Scientist: The target is a DUF7674 domain-containing protein from a Chloroflexota bacterium.

Target sequence: MIGRRDVEGLVLKTSRSFAVNKDRLDWSQEWSHSRQPHLYILAGIYVRHMIVLSARGRRQDFPAGFQLIEEMLLEGDDYVRELAIHGFLEGFQTSDRPDDFVPYLLPVSKWWWEELELFWDSKVESLGSSGRPKPAEMSHP

Starting binder: MSEIFELIALQARRVKNSKGSEKSKKRGYHEIEINAAEELREELGMSFREGYKIAKAFIEYVLQ

Folding the sequences together gives this model.
């Protein structure tokens, strides 16, 4: 089970360039004084970093990043799964060039990516409720 | 109005007034929405999903 306290360390392991530059990115936000890391801020700066890398043709870290997102969806608690969907996947999906990321989606993240599209296109009332078949990775423990 | 909603409004106006493309503004609004949703969950006990919907509707209202 991946918990919220595990996420930052795992994210840093996916991309050396992100890990090296993370402290230079502005973590100070006008949001909450929570004692826990602001993981939605972390997700946002990670997504921005990967968007910049993709625009420069530098996609070598993408397999590791999307493998982590898949693991968060499969092995995360409710918070971590929600973060993977809205912080990471939806972050990439709302980018200027979302098609840059589609080839790196894995079965579970691809399913959620498509559920997000249906939801925001108003084709379903609740996120994840389309009735489309779930990938085998989601069906059983 | 709570400090959370004043912050949402401030941040939304910054995105609207930025020099970015409309696509980069879409991502900016998304970042505000998810940060607001997390804040509403942490501070007020709201579900993330409800907070996200409220933040999105409020941004639309502020920017009309």
């Amino acid at each position: 089970m991946i918990g919220r306290r595990d996420v930052e360390g795992l994210v840093l392991k996916t991309s050396r360039s992100f890990a090296v530059n993370k402290d230079r990115l502005d973590w100070s936000q006008e949001w909450s004084h929570s004692r826990q890391p602001h993981l939605y801020i972390l997700a946002g700066i990670y997504v921005r970093h990967m968007i910049v890398l993709s625009a420069r043709g530098r996609r070598q870290d993408f397999p590791a990043g999307f493998q982590l997102i898949e693991e968060m969806l499969l092995e995360g608690d409710d918070y971590v799964r929600e973060l993977a969907i809205h912080g990471f996947l939806e972050g990439f999906q709302t980018s200027d060039r979302p098609d840059d990321f589609v080839p790196y989606l894995l079965p579970v993240s691809k399913w959620w990516w498509e559920e997000l599209e249906l939801f925001w296109d108003s084709k379903v009332e609740s996120l994840g409720s389309s009735g489309r078949p779930k990938p085998a990775e989601m069906s059983h423990p | 109005m709570s400090e959370i909603f004043e912050l949402i409004a401030l941040q939304a106006r910054r995105v609207k007034n930025s020099k970015g493309s409309e696509k980069s503004k879409k991502r900016g609004y998304h970042e505000i929405e998810i940060n607001a949703a997390e804040e509403l969950r942490e501070e007020l006990g709201m579900s993330f999903r409800e907070g996200y919907k409220i933040a999105k509707a409020f941004i639309e209202y502020v920017l009309q």

All structures and effects on binding discussed here are computed, with none measured in an experiment.

What does the binder edit K23G do in the first trial?

Colleague: It is predicted to be helpful. Lys23, in the binder's second helix, lies against target Asp96 and hydrogen-bonds to its backbone. Gly23 bonds to Asp96 through its own backbone, and binder Ser21 gains a hydrogen bond there too, perhaps because the segment can settle differently. This design becomes the parent, the running best on which new edits are made.

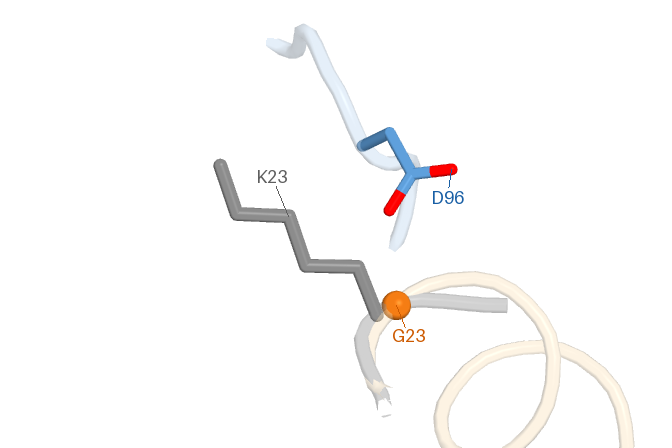
K23G beside target Asp96, with the old side chain gray, the new one orange and target residues blue. Throughout, dashed lines are the polar contacts of just the one model drawn; only those that persist from model to model count as bonds in the text.

Scientist: What about E39Q with E43S, further along that helix?

Colleague: The modelled interface deteriorates, so the parent stays. Binder Glu39 touches target Trp31, His33 and His38, hydrogen-bonding to His38. Gln39 trades all this for a hydrogen bond to target Ser34, while Ser43 gives up Glu43's marginal contact with that serine. Position 39 loses more, but this trial cannot separate the edits.

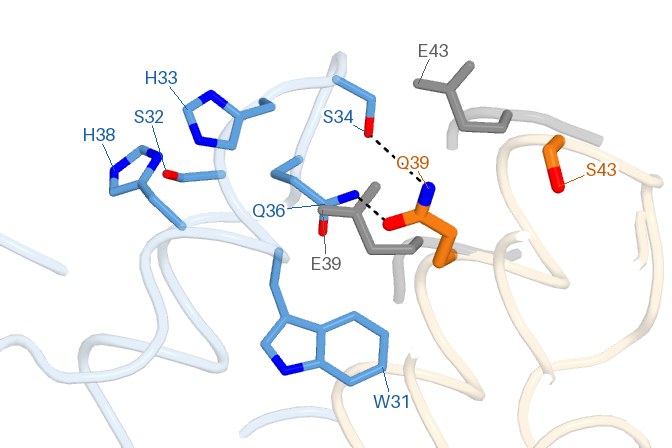
E39Q and E43S with target Trp31, His33, Ser34 and His38.

Scientist: And E39N alone?

Colleague: That is predicted to be harmful and is dropped. The shorter, neutral asparagine only grazes target Ser34, leaving Trp31, His33 and His38 behind. This suggests that position 39 needs to stay against that aromatic patch.

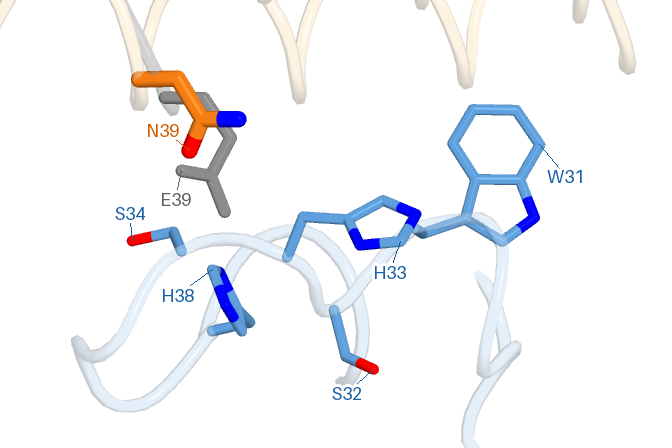
E39N with target Trp31, His33, Ser34 and His38.

Scientist: How do H30F and E38D fare together?

Colleague: They are predicted to stabilize the complex, and both enter the parent. In helix 2, Phe30 loses histidine's hydrogen bond to the backbone of target His86, but covers Gly91 as well as Glu90 and Thr94. A glycine leaves room on a helix surface that can suit a flat ring. Binder Asp38 keeps target Tyr40 and the hydrogen bond to Tyr79, while losing His38 and a salt bridge to Arg4. Nearby, binder Arg41 gains a salt bridge to target Glu82. Neither edit can be credited alone.

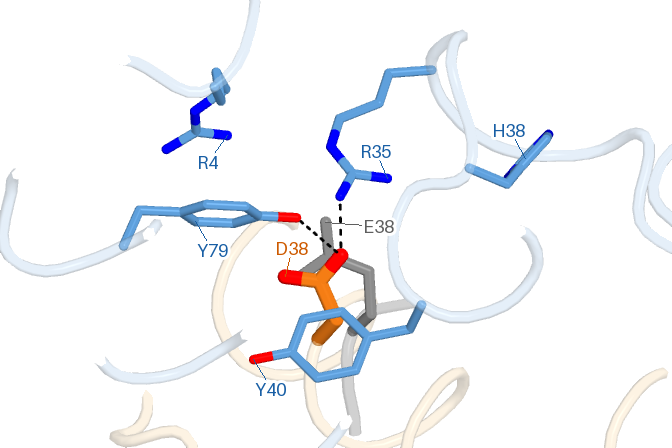
E38D with target Arg4, His38, Tyr40 and Tyr79.

Scientist: What happens with I8F in the first helix?

Colleague: It is predicted to destabilize the complex, so Ile8 stays. Either side chain touches target Trp31, but with phenylalanine, binder Gln11 loses Trp31, binder Arg27 loses target Ile51, and the salt bridge to target Glu82 disappears. The bulkier ring may shift how the binder sits.

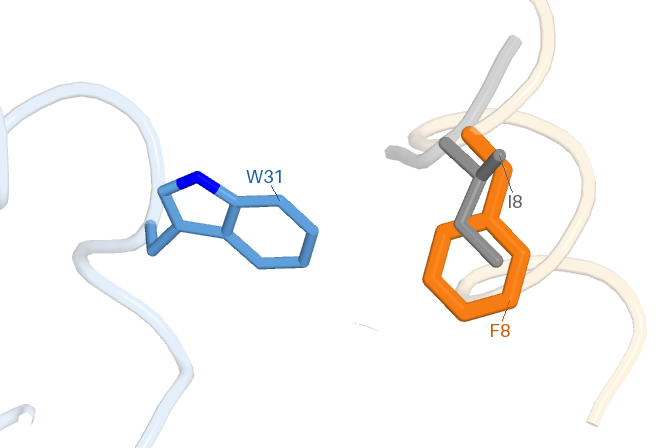
I8F beside target Trp31.

Scientist: What does F30L do?

Colleague: The edit is predicted to be harmless, though without a gain the parent keeps Phe30. Leucine still meets target Glu90 and Thr94 but misses Gly91, while hydrogen bonds to target Glu30 and Asp96 return elsewhere. An aromatic ring seems optional at this position.

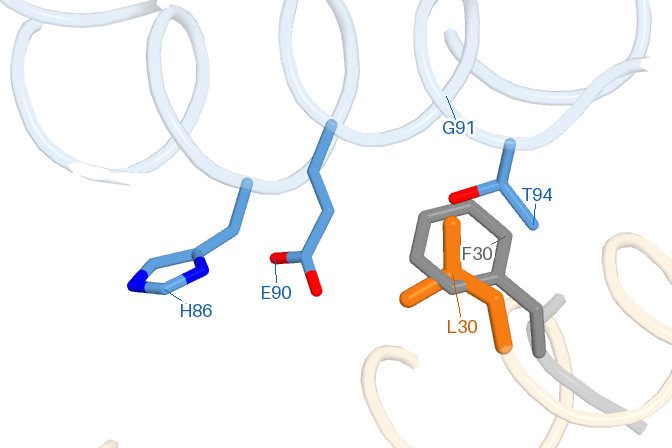
F30L with target His86, Glu90, Gly91 and Thr94.

Scientist: Suppose N35W and E39Y come together in helix 2?

Colleague: The modelled interface deteriorates sharply, and neither is kept. Binder Asn35 touches target Ile41, and tryptophan adds Trp31 and His38. Tyr39, however, finds no lasting partner, whereas Glu39 touches target Trp31 and hydrogen-bonds to Ser34. Further away, binder Tyr52 loses target His86 and Glu90. Two large rings a turn apart may displace the binder, though their separate effects are unknown.

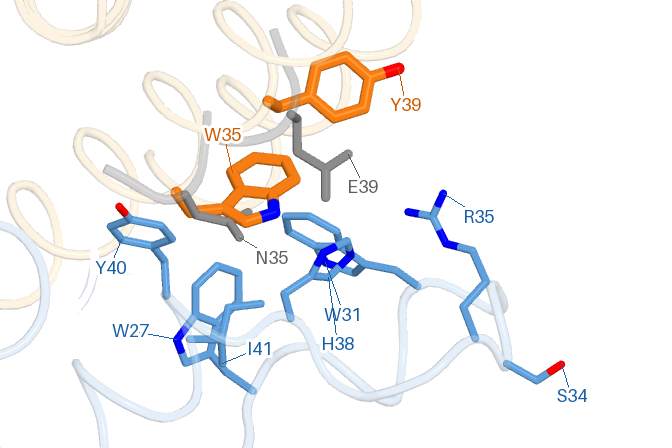
N35W and E39Y with target Trp31, Ser34, His38 and Ile41.

Scientist: In the third helix, what comes of R49L with F58I?

Colleague: The modelled interface improves, and both are carried forward. Arg49 only brushes target Ser126 and Leu127, while Leu49 rests against target Phe119, a natural pairing of nonpolar groups. Position 58 has no persistent target contact before or after. Leucine offers the more visible explanation, but Ile58 could contribute through the binder's own fold.

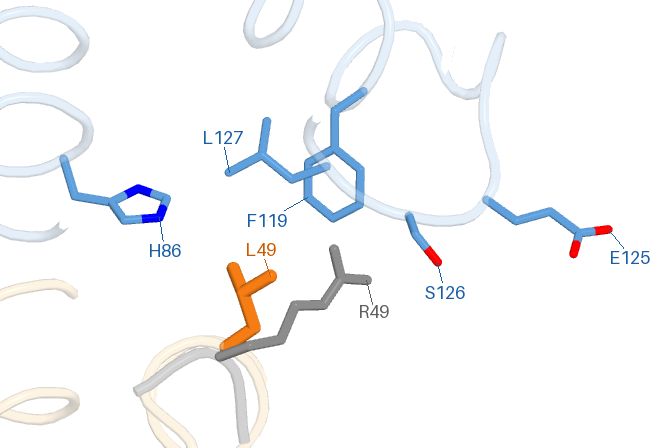
R49L with target Phe119, Ser126 and Leu127.

Scientist: How does E42H compare with this parent?

Colleague: It leaves the modelled interface about as good as before and is not adopted. Glu42, in helix 2, forms a salt bridge with target Arg4, whereas histidine leans on target Arg35. Either the bridge contributes little or the new contact makes up for it.

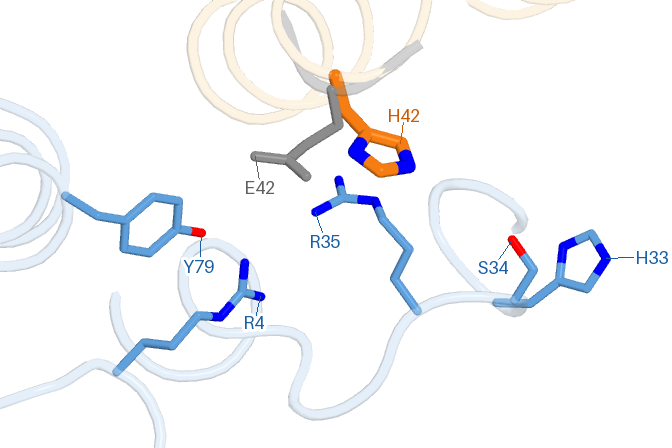
E42H with target Arg4 and Arg35.

Scientist: What about G23K combined with E39L?

Colleague: Together they are predicted to be harmless, and the parent stands. Lys23 restores contact with target Asp96, which Gly23 now hardly reaches. Leu39 loses glutamate's hydrogen bonds to target His33 but stays against both His33 and Trp31. Glutamine, asparagine and tyrosine here all lose Trp31 in designs that fare worse, so that contact may matter more than charge, although the paired edits could be offsetting each other.

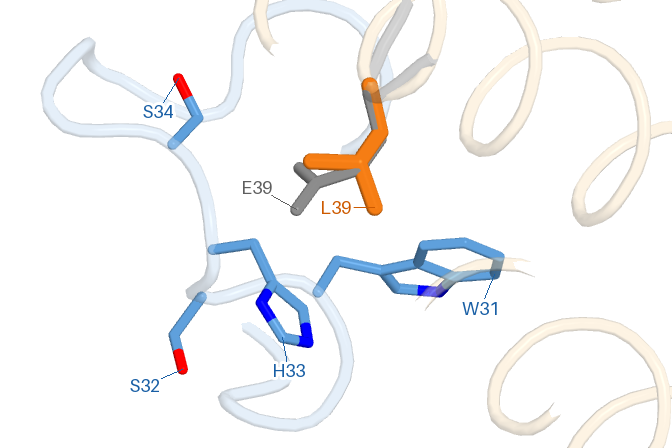
E39L with target Trp31 and His33.

Scientist: And N35Y by itself?

Colleague: Predicted stability is essentially unchanged, so Asn35 remains. Asparagine touches target Trp31 and Tyr40 and hydrogen-bonds to the backbone of Ile41. Tyrosine lies against the same residues without that bond, and binder Ile8 loses Trp31. It looks like an even exchange.

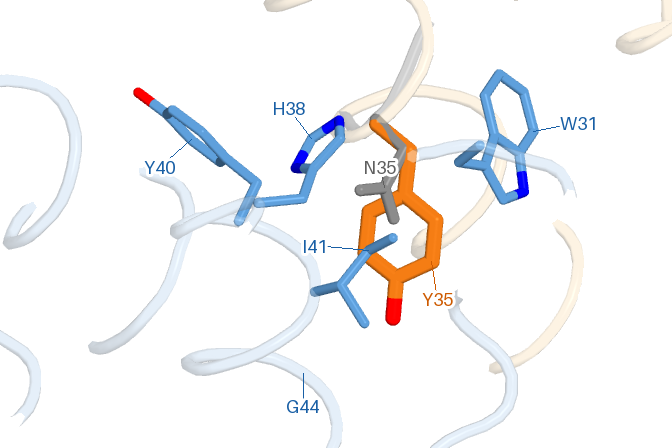
N35Y with target Trp31, Tyr40 and Ile41.

Scientist: What follows from R41V and K56A?

Colleague: The pair is predicted to be harmful and is discarded. Binder Arg41, in helix 2, lies along target Tyr79 and forms the salt bridge with Glu82. Binder Lys56, in helix 3, rests on target Trp120. Neither short replacement holds a target contact. Reach probably matters at one or both sites, since long charged side chains can also lay their carbon stems on aromatic rings.

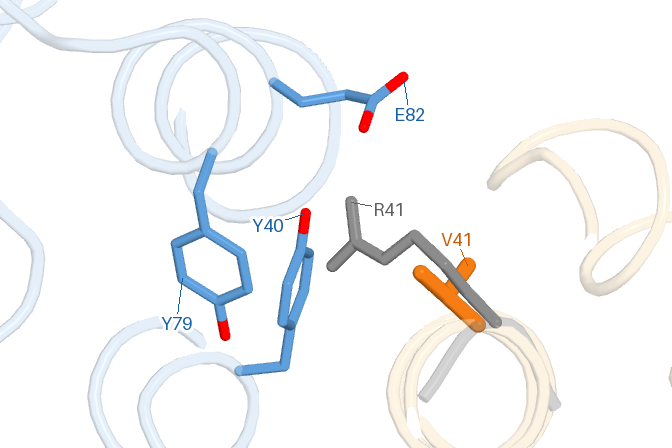
R41V with target Tyr40, Tyr79 and Glu82.

Scientist: What if N35Y is paired with G23S?

Colleague: The modelled interface holds about level, and the parent is retained. Ser23 hydrogen-bonds to target Asp96, while Tyr35 again meets target Trp31, Tyr40 and Ile41 without asparagine's bond to the backbone. As N35Y alone is also neutral, the serine's bond appears to add little.

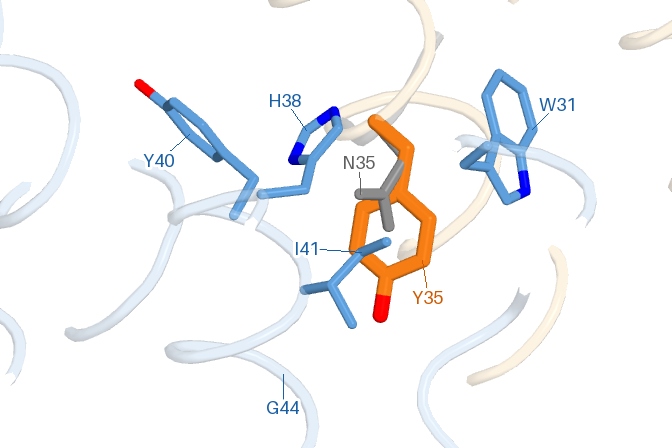
N35Y with target Trp31, His38, Tyr40 and Ile41.

Scientist: How does I34G turn out?

Colleague: It is predicted to destabilize the complex severely, so Ile34 stays. From the middle of helix 2, isoleucine presses against target Tyr40, which glycine can scarcely touch. Binder Tyr52 also loses its packing against target Glu90. The nonpolar contact with Tyr40 is probably an anchor, though glycine may also weaken the helix itself.

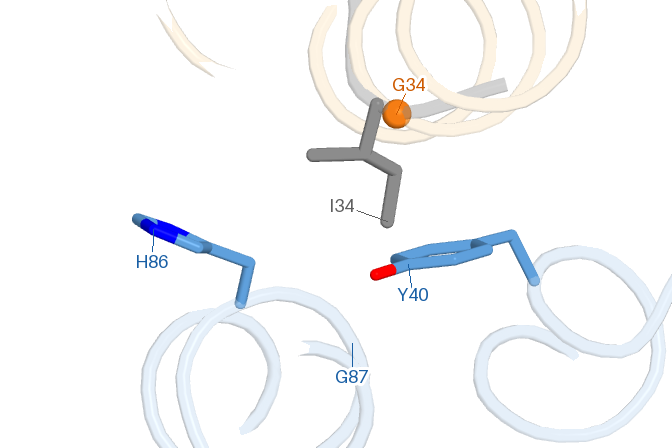
I34G with target Tyr40, His86 and Gly87.

Scientist: What is the result of N35M with F48N?

Colleague: They are predicted to be very harmful and are rejected. The binder can no longer be placed reliably on the target, so there are no new contacts to interpret. In the parent, Asn35 meets target Trp31, Tyr40 and Ile41, while Phe48 in helix 3 sits against target Tyr40, Glu82 and His86. Replacing that large ring with a small polar group is a plausible cause, but Met35 cannot be cleared.

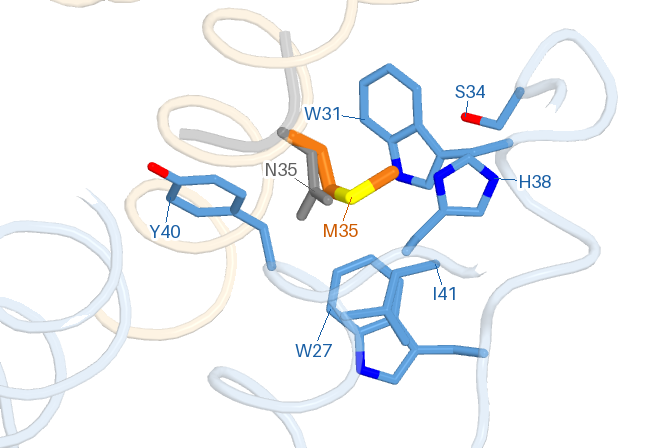
N35M with target Trp31, Tyr40 and Ile41.

Scientist: And D38G together with R41K?

Colleague: The modelled interface deteriorates, leaving the parent in place. Gly38 loses aspartate's contact and hydrogen bond with target Tyr79 and only skims Tyr40. Lys41 preserves the salt bridge to target Glu82 but lacks arginine's contact with Tyr79. Both edits withdraw from the same tyrosine, which may explain the result, along with glycine's poor fit to a helix.

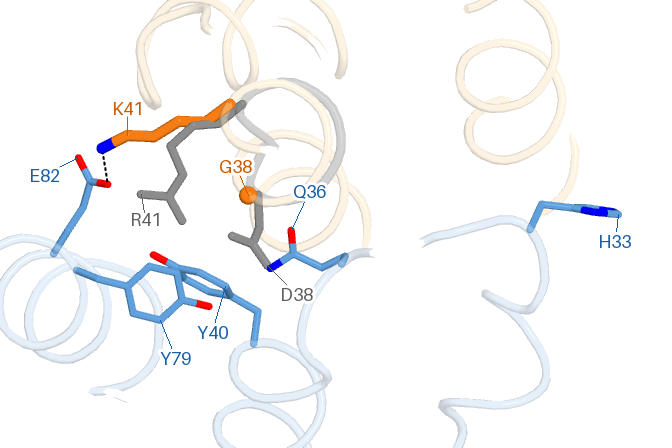
D38G and R41K with target Tyr40, Tyr79 and Glu82.

Scientist: What does E31H change?

Colleague: It is predicted to destabilize the complex and is not kept. Binder Glu31, in helix 2, lies against target Arg48 and forms a salt bridge with it, while histidine makes only a glancing contact with target Gly44. Binder Arg27 also loses Arg48 and its hydrogen bond to the backbone of target Gly91. The negative charge may help the two arginines sit close together.

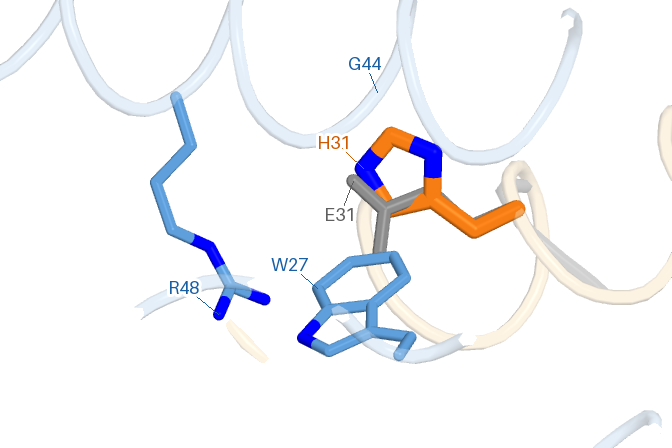
E31H with target Trp27, Gly44 and Arg48.

Scientist: How about N35L?

Colleague: This one is predicted to be harmless but no better, so the parent is unchanged. Leucine gives up the hydrogen bond to the backbone of target Ile41 and touches Trp27, Trp31, Tyr40 and Ile41. Meanwhile, binder Ile8 and Ala36 lose target Trp31. Broader contact at one position may be cancelled by losses around it.

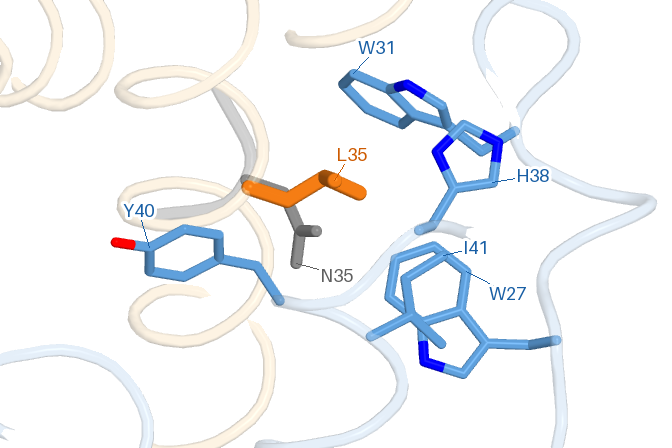
N35L with target Trp27, Trp31, Tyr40 and Ile41.

Scientist: Which design is best overall?

Colleague: The one carrying K23G, H30F, E38D, R49L and F58I. Its modelled interface is greatly improved over the start and is predicted with confidence.

Final binder: MSEIFELIALQARRVKNSKGSEGSKKRGYFEIEINAADELREELGMSFLEGYKIAKAIIEYVLQ

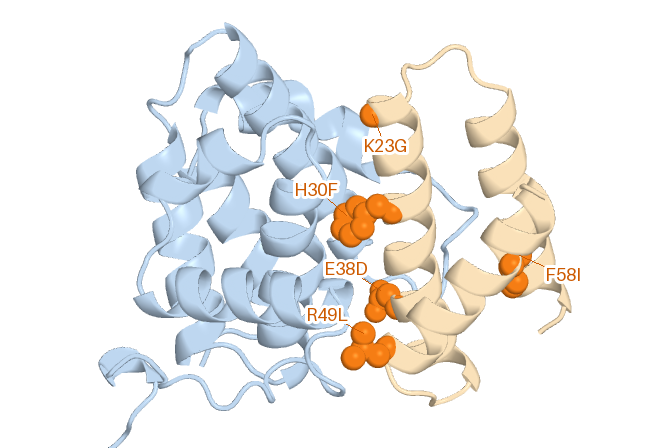
The final complex, with the target pale blue, the binder pale orange and side chains that differ from the start as orange spheres.

Scientist: What does this target want from a binder?

Colleague: The predictions favor nonpolar bulk against target Tyr40, most clearly from binder Ile34 and probably from Phe48. They also favor an acidic side chain at binder position 31 facing target Arg48. Paired edits suggest keeping binder Asp38 and Arg41 around target Tyr79 and Glu82, phenylalanine or leucine at binder position 30 over target Glu90 and Thr94, and binder Leu49 and Lys56 against target Phe119 and Trp120, respectively.

Binder position 39 does best with a side chain that stays on target Trp31, such as glutamate or possibly leucine. There is more freedom at position 35, which accepts asparagine, tyrosine or leucine, and at 42, which accepts glutamate or histidine. The predictions disfavor glycine in the middle of helix 2, shortening the side chains that reach the target's aromatic rings, and adding bulk near target Trp31 through Phe8 or the combination of Trp35 and Tyr39 on the binder.